The target was a START-like domain-containing protein from Bacteroidales, possibly one domain of a longer chain. The binder was a nanobody, a single antibody domain that reaches its target mainly through three loops, CDR1, CDR2 and CDR3. Every structure and every binding outcome described here came from a prediction model; nothing was measured at the bench. Residues were numbered sequentially along each chain as shown.

Target sequence: MAKTQFKIEYDMQGVPVTLLWQYIFMPHGLEQWFADEVRQDGKTFTFIWDDVPQQAALVSVRSGVYARFHWKDDGRERTFFEMRILVSELTDNKTLQITDFADSPGDVPESKDMWNQSIAALKRRLGL

Starting nanobody sequence: QVQLVESGGGLAKPGGSLRLSCVATGTIRIIDYMGWYRQAPGKDRELVAEISRDGSTNYADSVKGRFTISRDDAKNAVYLQMSDLKSEDTAVYYCNIERRLGPSAGAGSIDYWGQGTRVTVSS

A model of the two together, with the target as the first chain:
Amino acid sequence: MAKTQFKIEYDMQGVPVTLLWQYIFMPHGLEQWFADEVRQDGKTFTFIWDDVPQQAALVSVRSGVYARFHWKDDGRERTFFEMRILVSELTDNKTLQITDFADSPGDVPESKDMWNQSIAALKRRLGL
Amino acid sequence: QVQLVESGGGLAKPGGSLRLSCVATGTIRIIDYMGWYRQAPGKDRELVAEISRDGSTNYADSVKGRFTISRDDAKNAVYLQMSDLKSEDTAVYYCNIERRLGPSAGAGSIDYWGQGTRVTVSS
């Protein structure tokens, strides 16, 4: 069964792009909200929760714009998760767009709930 | 680190009732499944009841209609109400939770287990 892609957008008004980028891509920043510990070795990221390591490959990146990851355990599936910074030309407002996959359309609401909780932690770190 | 604290076990007479409680503490994000397993002397550990985040339940045939599982997400707790207890319910009962590791489903899940609470049913 093909997994279901979904997107979520979060308002990051008032956050400089360079700071937001540090928190959504750099291991030191990701450790503040996304995972307990993050290690990077080349294109391999190791995310650790409760001492359990999970690996993802960095499959595409543009510094200050987006990073796209593929979970190693997804194997040959064409799945990923992506964090993307959108900047309004008119207002300079920042939006963080998350793209991810759920096992089925029925699982999407739960997955969004998980992201909402993690992004709430990010916003607290950013002073929002 | 997650810790499971179980309570409510003990001695009961046939036909009696007990209520088991399990509270998960520590760094917890979202718990997908919570459940109870049991292991009688000389037997394999078996599922008794489980409850998913949406409230869906699953029971072993041997306890259906006698046991009721419930959860309280505000307390990260799961309960097993045991009624009409029988001698064959005598076992060590283990609390189990399954927790998603991160916000992306592809990050996976992990199971945590309690140390167990003894239930003895005898006349």

In the starting model, the nanobody sat against a target helix running through Glu110, Asp113, Met114, Trp115 and Ser118, and against neighbouring strands bearing Trp49, Val52, Gln54 and Trp71. From CDR1, the binder's Arg29 hydrogen-bonded to Ser118, Ile30 rested on Met114 and Gln117, and Asp32 lay close to Glu110, a residue of the same charge. From CDR2, Arg53 formed a salt bridge with Asp113.

CDR3 supplied the rest. Arg99 paired with Asp50, Arg100 lay against Met114, and Leu101 covered Trp49, Val52 and Gln54 while its backbone hydrogen-bonded to Trp49. Pro103 nestled among Phe34, Met114, Trp115 and Ser118. Ser104 hydrogen-bonded to Trp71 and Asp100, Ala107 touched Trp49 and Trp71, and Tyr112 hydrogen-bonded to Asp50. This design was the first current lead.

## Step 1: R99L/R100P

The first step joined two CDR3 substitutions, R99L and R100P. Predicted affinity was about unchanged, and the starting design remained the current lead. Leu99 gave up the salt bridge to the target's Asp50 and found no steady partner, while Pro100 still lay against Met114. Nearby, the backbones of the binder's Pro103 and Ala105 gained hydrogen bonds to Trp115 and Asp100, and Ser104 reached Phe81. These new contacts may have offset the lost charge pair.

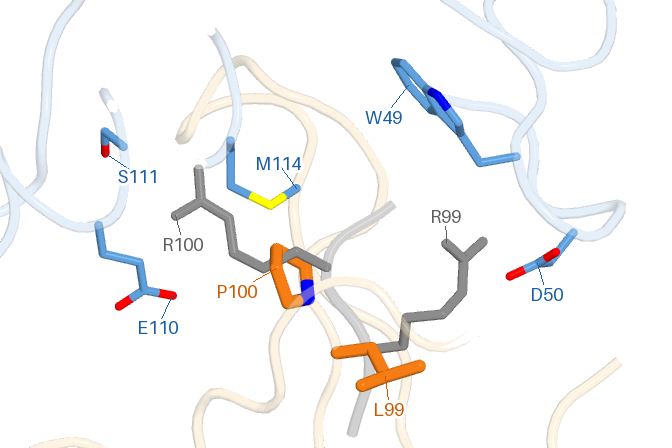
Close-up of R99L/R100P near target residues Trp49, Asp50, Glu110, Ser111 and Met114, with the old side chains in gray, the new ones in orange and the target's residues in blue. In every panel, a dashed line is a polar contact in that particular model; the text goes by what most predictions agree on, which may be fewer bonds.

## Step 2: P103I/Y112G

Two more CDR3 positions changed together: P103I and Y112G. The pair was less likely to bind, by the model, and was not carried forward. In the current lead, Pro103 filled a spot between Phe34, Met114, Trp115 and Ser118, and Tyr112 hydrogen-bonded to Asp50. The model settled on no reliable placement for either replacement. Glycine has no side chain with which to keep the tyrosine's hydrogen bond, which may have contributed, but the two substitutions were not separated.

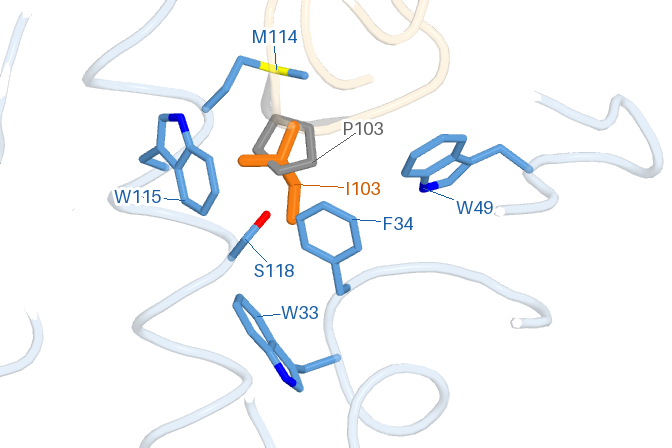
Close-up of P103I near target residues Trp33, Phe34, Trp49, Met114, Trp115 and Ser118.

## Step 3: R99A

R99A trimmed the CDR3 arginine down to a methyl group. The model saw essentially no difference in binding, so the current lead stayed as it was. Ala99 could not keep the salt bridge with the target's Asp50 and made no steady contact of its own. Elsewhere, the binder's Arg29 picked up a salt bridge with Asp36. One charge pair may simply have stood in for another.

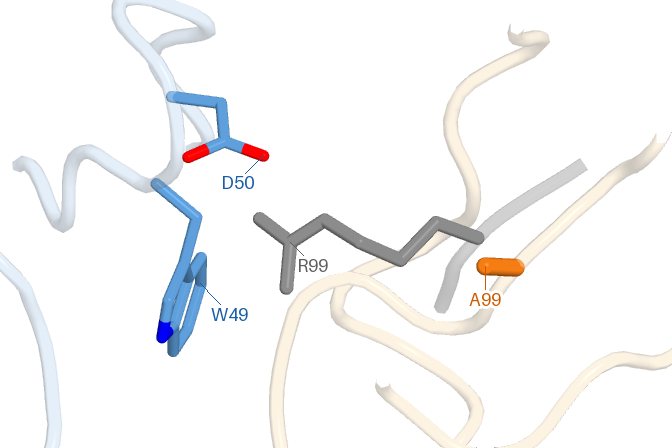
Close-up of R99A near target residues Trp49 and Asp50.

## Step 4: P103F

This step put a large aromatic ring at position 103 through the single substitution P103F. It was predicted to bind much more weakly, and the current lead was kept. Pro103 had been in contact with Phe34, Met114, Trp115 and Ser118 on the target; Phe103 had no dependable modelled position there. The likeliest reason is size, since phenylalanine is considerably bulkier than the compact proline it replaced.

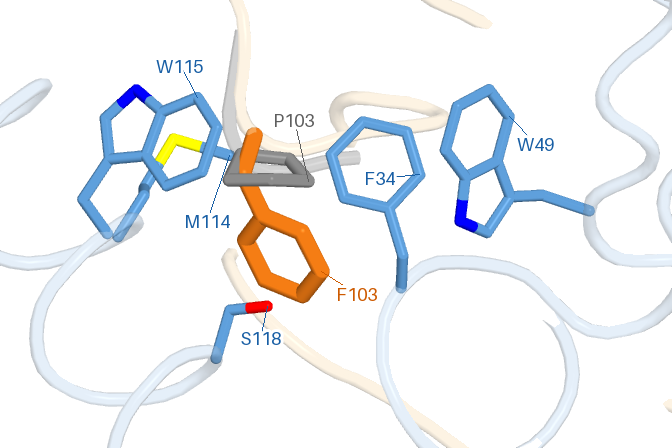
Close-up of P103F near target residues Phe34, Trp49, Met114, Trp115 and Ser118.

## Step 5: I30T

In CDR1, I30T exchanged a greasy side chain for a smaller, polar one. Predicted affinity held level, and the current lead did not change. Ile30 had rested on Met114 and Gln117 of the target helix. Thr30 left Met114 but formed a hydrogen bond with Gln117. The polar contact gained may have roughly balanced the hydrophobic contact lost.

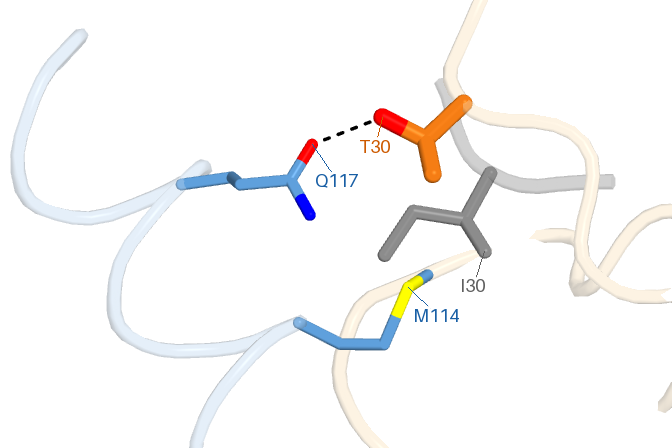
Close-up of I30T near target residues Met114 and Gln117.

## Step 6: D32S/E98I

Here D32S in CDR1 was combined with E98I in CDR3. The pair was more likely to bind, by the model, and became the current lead. Asp32 had sat close to the target's Glu110, negative beside negative; Ser32 hydrogen-bonded to that same glutamate. Removing the like-charge clash plausibly helped. Position 98 had no steady target contact before or after, so its share of the gain could not be read from the interface. Arg29 also formed a salt bridge with Asp36.

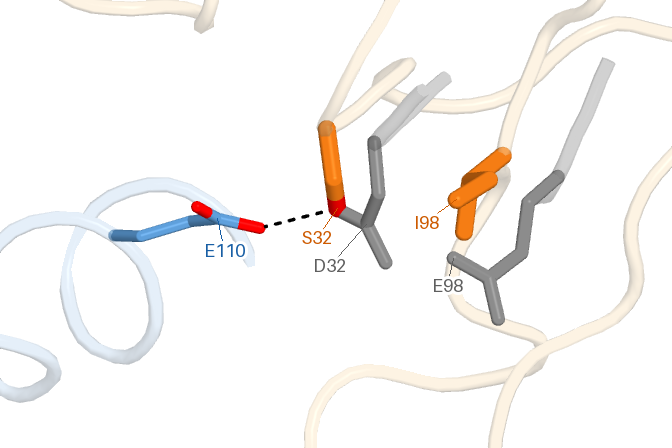
Close-up of D32S/E98I near target residue Glu110.

## Step 7: R100K/G106Y

Two CDR3 substitutions, R100K and G106Y, were tried on the new lead. Predicted affinity fell sharply, and the pair was set aside. In this lead, Arg100 formed a salt bridge with Glu110, hydrogen-bonded to Ser111 and lay against Ser111 and Met114, while Gly106 only grazed Trp71 and Asp74. Neither Lys100 nor Tyr106 was placed with confidence. Lysine keeps the positive charge, so loss of charge alone would not account for the drop; the large tyrosine may have been hard to fit, but the effects were not isolated.

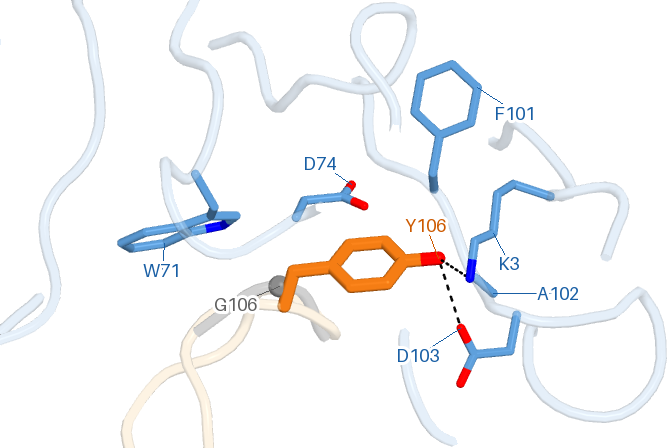
Close-up of G106Y near target residues Lys3, Trp71, Asp74, Phe101, Ala102 and Asp103.

## Step 8: G102Y/A107Y

G102Y and A107Y placed two tyrosines in CDR3 at once. Together they were predicted to weaken binding by a wide margin, and the current lead stood. Gly102 had made only slight contact with Trp49 and Met114, and Ala107 had fitted against Trp49 and Trp71. Neither tyrosine had a trustworthy modelled position. The added bulk probably strained a close-fitting part of the interface, though the step did not show which tyrosine mattered more.

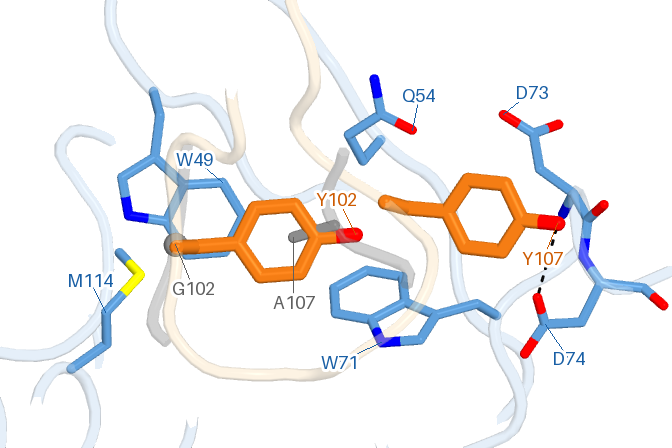
Close-up of G102Y/A107Y near target residues Trp49, Gln54, Trp71, Asp73, Asp74 and Met114.

## Step 9: P103W

P103W brought the largest natural side chain to position 103. It was much less likely to bind, by the model, and was not adopted. Pro103 still touched Phe34, Met114, Trp115 and Ser118 in the current lead, whereas no credible placement emerged for Trp103. As with phenylalanine earlier, the extra size probably could not be absorbed where proline had fitted.

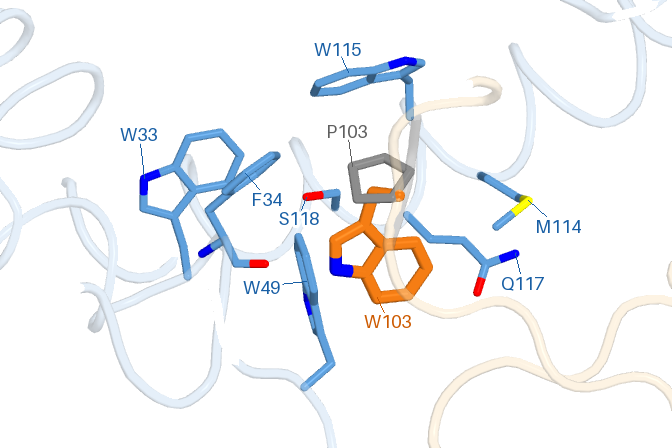
Close-up of P103W near target residues Trp33, Phe34, Trp49, Met114, Trp115, Gln117 and Ser118.

## Step 10: R53K/L101F

This step paired R53K in CDR2 with L101F in CDR3. The double substitution was predicted to bind more weakly, leaving the current lead in place. Arg53 had held a salt bridge with Asp113; Lys53 made no steady contact with the target. Phe101 kept the backbone hydrogen bond to Trp49 and the contacts with Trp49 and Val52, and added Gln54. The salt bridge between Arg29 and Asp36 also disappeared. Lost charge pairing is a reasonable explanation, but L101F could have contributed too.

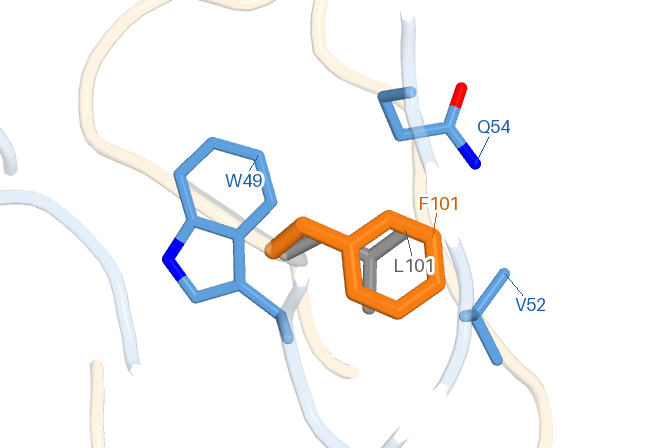
Close-up of L101F near target residues Trp49, Val52 and Gln54.

## Step 11: I30L

I30L swapped one hydrophobic side chain for another of the same size but different branching. Predicted affinity rose, and this design became the current lead. Ile30 had touched Asp113, Met114 and Gln117; Leu30 kept the latter two and let Asp113 go. Meanwhile the binder's Arg100 came to lie against Glu110. Leucine's shape may have suited the Met114 surface better, although the contact changes were small.

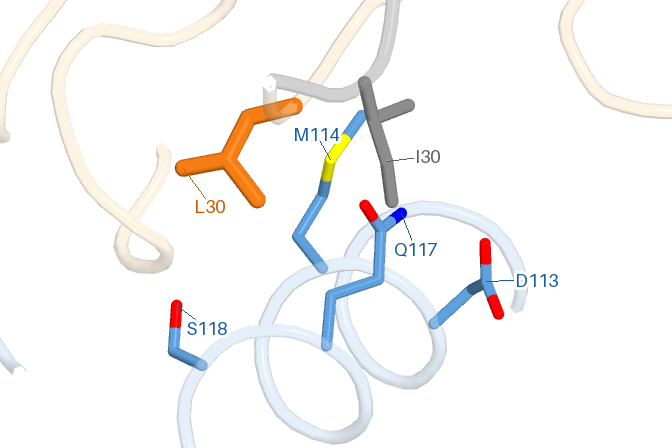
Close-up of I30L near target residues Asp113, Met114, Gln117 and Ser118.

## Step 12: L101F/S104I

L101F returned, this time alongside S104I. The model predicted a large loss of affinity, and the current lead was retained. Leu101 had covered Trp49, Val52 and Gln54 while its backbone bonded to Trp49, and Ser104 had hydrogen-bonded to Trp71 and Asp100. Neither new side chain was confidently positioned. Isoleucine cannot make the side-chain hydrogen bonds that serine can, a plausible cost, but the pair was tested only as a unit.

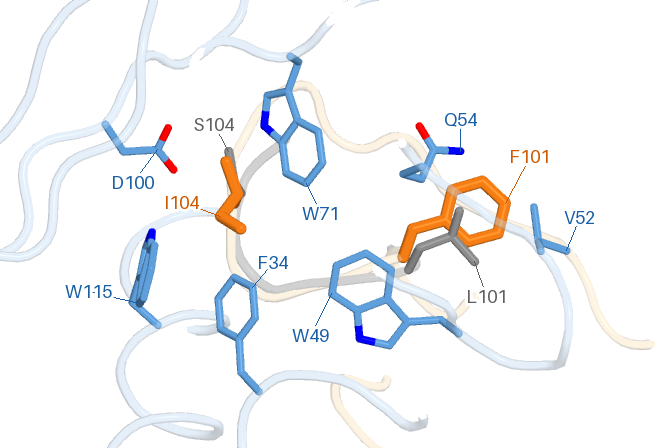
Close-up of L101F/S104I near target residues Phe34, Trp49, Val52, Gln54, Trp71, Asp100 and Trp115.

## Step 13: G106Y/Y112F

G106Y was tried again, now with Y112F. The combination was less likely to bind, by the model, and the current lead was kept. Tyr106 made many contacts, touching Lys3, Trp71, Asp74, Phe101, Ala102 and Asp103, with hydrogen bonds to Asp103 and to the backbone of Ala102 and Asp103. Phe112, lacking a hydroxyl, lost the hydrogen bond to Asp50. Ser32 also lost its bond to Glu110, and Arg100 its contact with that residue. The losses may have outweighed the new contacts.

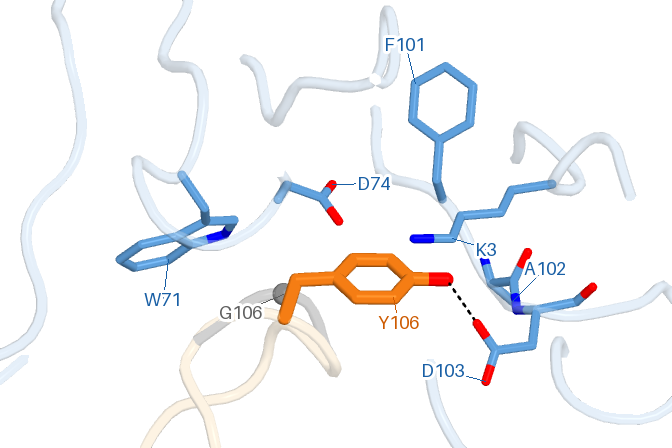
Close-up of G106Y near target residues Lys3, Trp71, Asp74, Phe101, Ala102 and Asp103.

## Step 14: P103F

P103F was repeated, this time on the lead carrying Leu30, Ser32 and Ile98. Predicted affinity again decreased greatly, and the lead did not change. Pro103 had kept its place beside Phe34, Met114, Trp115 and Ser118, and Phe103 once more lacked a reliable position. The changed background had not made the bulky ring any easier to accommodate, as far as the model could tell.

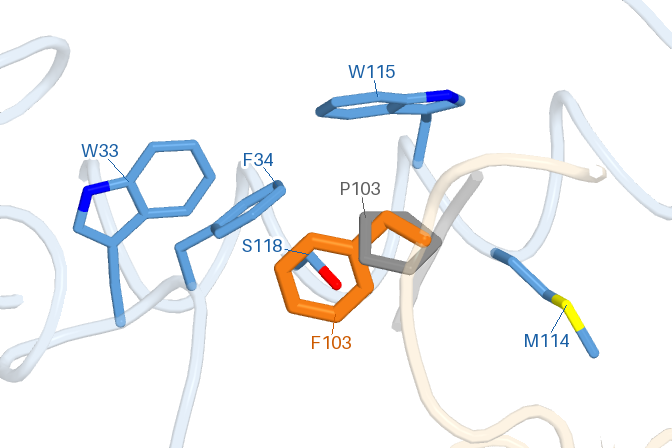
Close-up of P103F near target residues Trp33, Phe34, Met114, Trp115 and Ser118.

## Step 15: L30V

L30V shortened the hydrophobic side chain in CDR1. It was predicted to weaken binding severely, so Leu30 stayed. Val30 still touched Met114 but no longer reached Gln117, and Arg100 lost its contacts with Glu110 and Ser111. Valine's smaller size probably explains the missing reach to Gln117. Yet threonine, similarly small, had been neutral in the starting design, where it hydrogen-bonded to Gln117, so size alone was not the whole story.

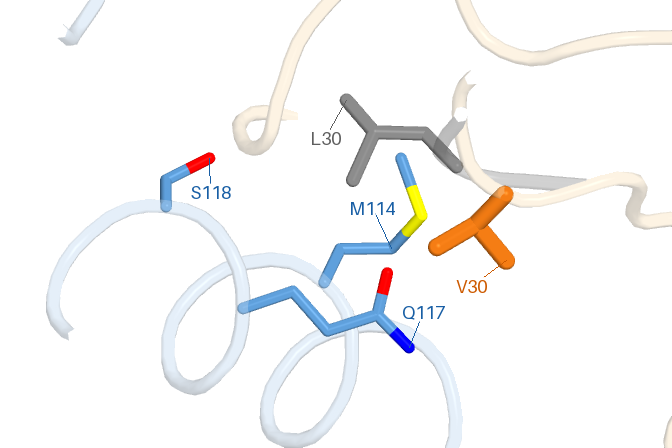
Close-up of L30V near target residues Met114, Gln117 and Ser118.

## Step 16: R100P/S104H

R100P came back, joined by S104H. Predicted affinity dropped heavily, and neither substitution was carried forward. Pro100 kept only Met114, losing Arg100's salt bridge with Glu110 and hydrogen bond to Ser111. His104 exchanged the bonds to Trp71 and Asp100 for one to Gln54, and Leu101's backbone bond to Trp49 vanished. Arg99 paired with Asp36 instead, and Arg29 hydrogen-bonded to the backbone of Ala35. Proline had been tolerated at position 100 in step 1, before Arg100 held Glu110; in this lead there was probably more to lose.

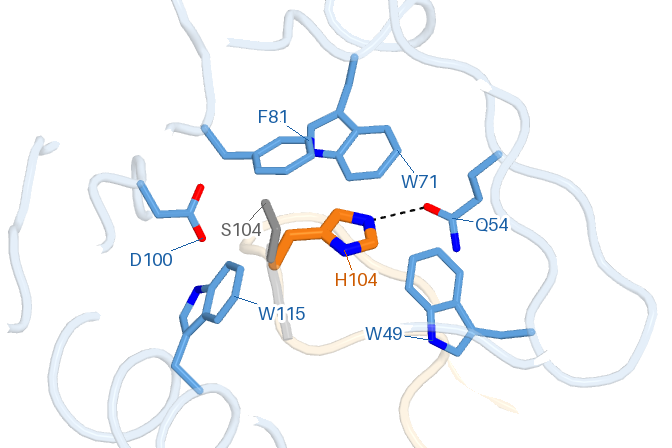
Close-up of S104H near target residues Trp49, Gln54, Trp71, Phe81, Asp100 and Trp115.

## Step 17: I31A/L101F

The substitutions here were I31A in CDR1 and L101F in CDR3. Together they were predicted to bind more weakly, and the current lead stood. Ala31 made the same slight contact with Met114 that Ile31 had, and Phe101 reproduced Leu101's contacts with Trp49, Val52 and Gln54, including the backbone hydrogen bond. The listed contacts therefore do not explain the decline.

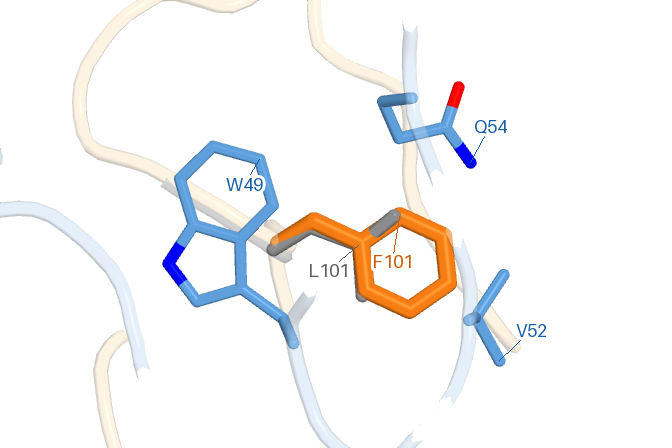
Close-up of L101F near target residues Trp49, Val52 and Gln54.

## The final lead

The best design overall was the one reached at step 11, carrying I30L/D32S/E98I relative to the start. By the model, it was far more likely to bind than the starting nanobody, with moderate confidence in the predicted interface.

Final nanobody sequence: QVQLVESGGGLAKPGGSLRLSCVATGTIRLISYMGWYRQAPGKDRELVAEISRDGSTNYADSVKGRFTISRDDAKNAVYLQMSDLKSEDTAVYYCNIIRRLGPSAGAGSIDYWGQGTRVTVSS

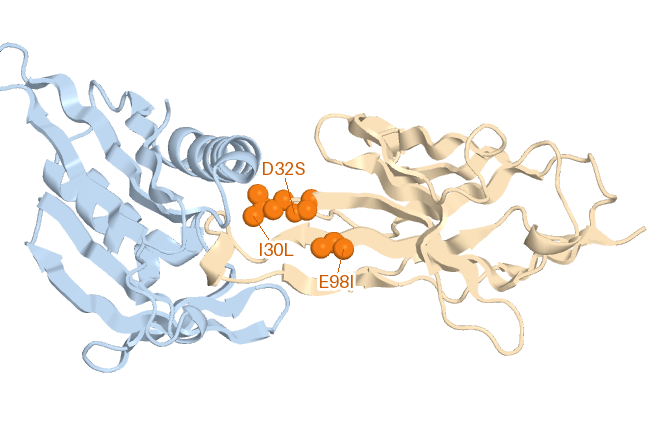
The whole final complex, with the target in pale blue, the binder in pale orange and the side chains that differ from the start shown as orange spheres.

## What this target wants from a binder

The predictions favor a compact CDR3 wedged between the helix around Met114 and the strands bearing Trp49 and Trp71. Position 103 gave the clearest lesson: keep proline beside Phe34, Met114, Trp115 and Ser118, and avoid large aromatics, since phenylalanine and tryptophan each caused a large predicted loss on their own. Isoleucine also did worse, but only alongside Y112G.

At position 30, the predictions favor leucine against Met114 and Gln117. Isoleucine was workable, threonine was neutral in the starting design, and valine was strongly disfavored in the later lead. Near Glu110, a small polar residue such as Ser32 looks preferable to a negative one, though E98I arrived in the same step and may share the credit.

Positive charge appears useful opposite the target's acidic residues, but not equally everywhere. Arg53 facing Asp113 and Arg100 facing Glu110 seem worth keeping, with the caveat that they were replaced only in combinations. Arg99 looks dispensable, because its loss to alanine was neutral.

Small or polar residues also seem best retained at Ser104, beside Trp71 and Asp100, and at Gly102, Gly106 and Ala107; bulkier replacements there always accompanied predicted losses, but always in pairs. The same doubt covers Leu101 and Tyr112. Phenylalanine at 101 preserved the contacts in two of its three trials and still came with weaker predicted binding, a reminder that a full set of contacts does not guarantee a better design.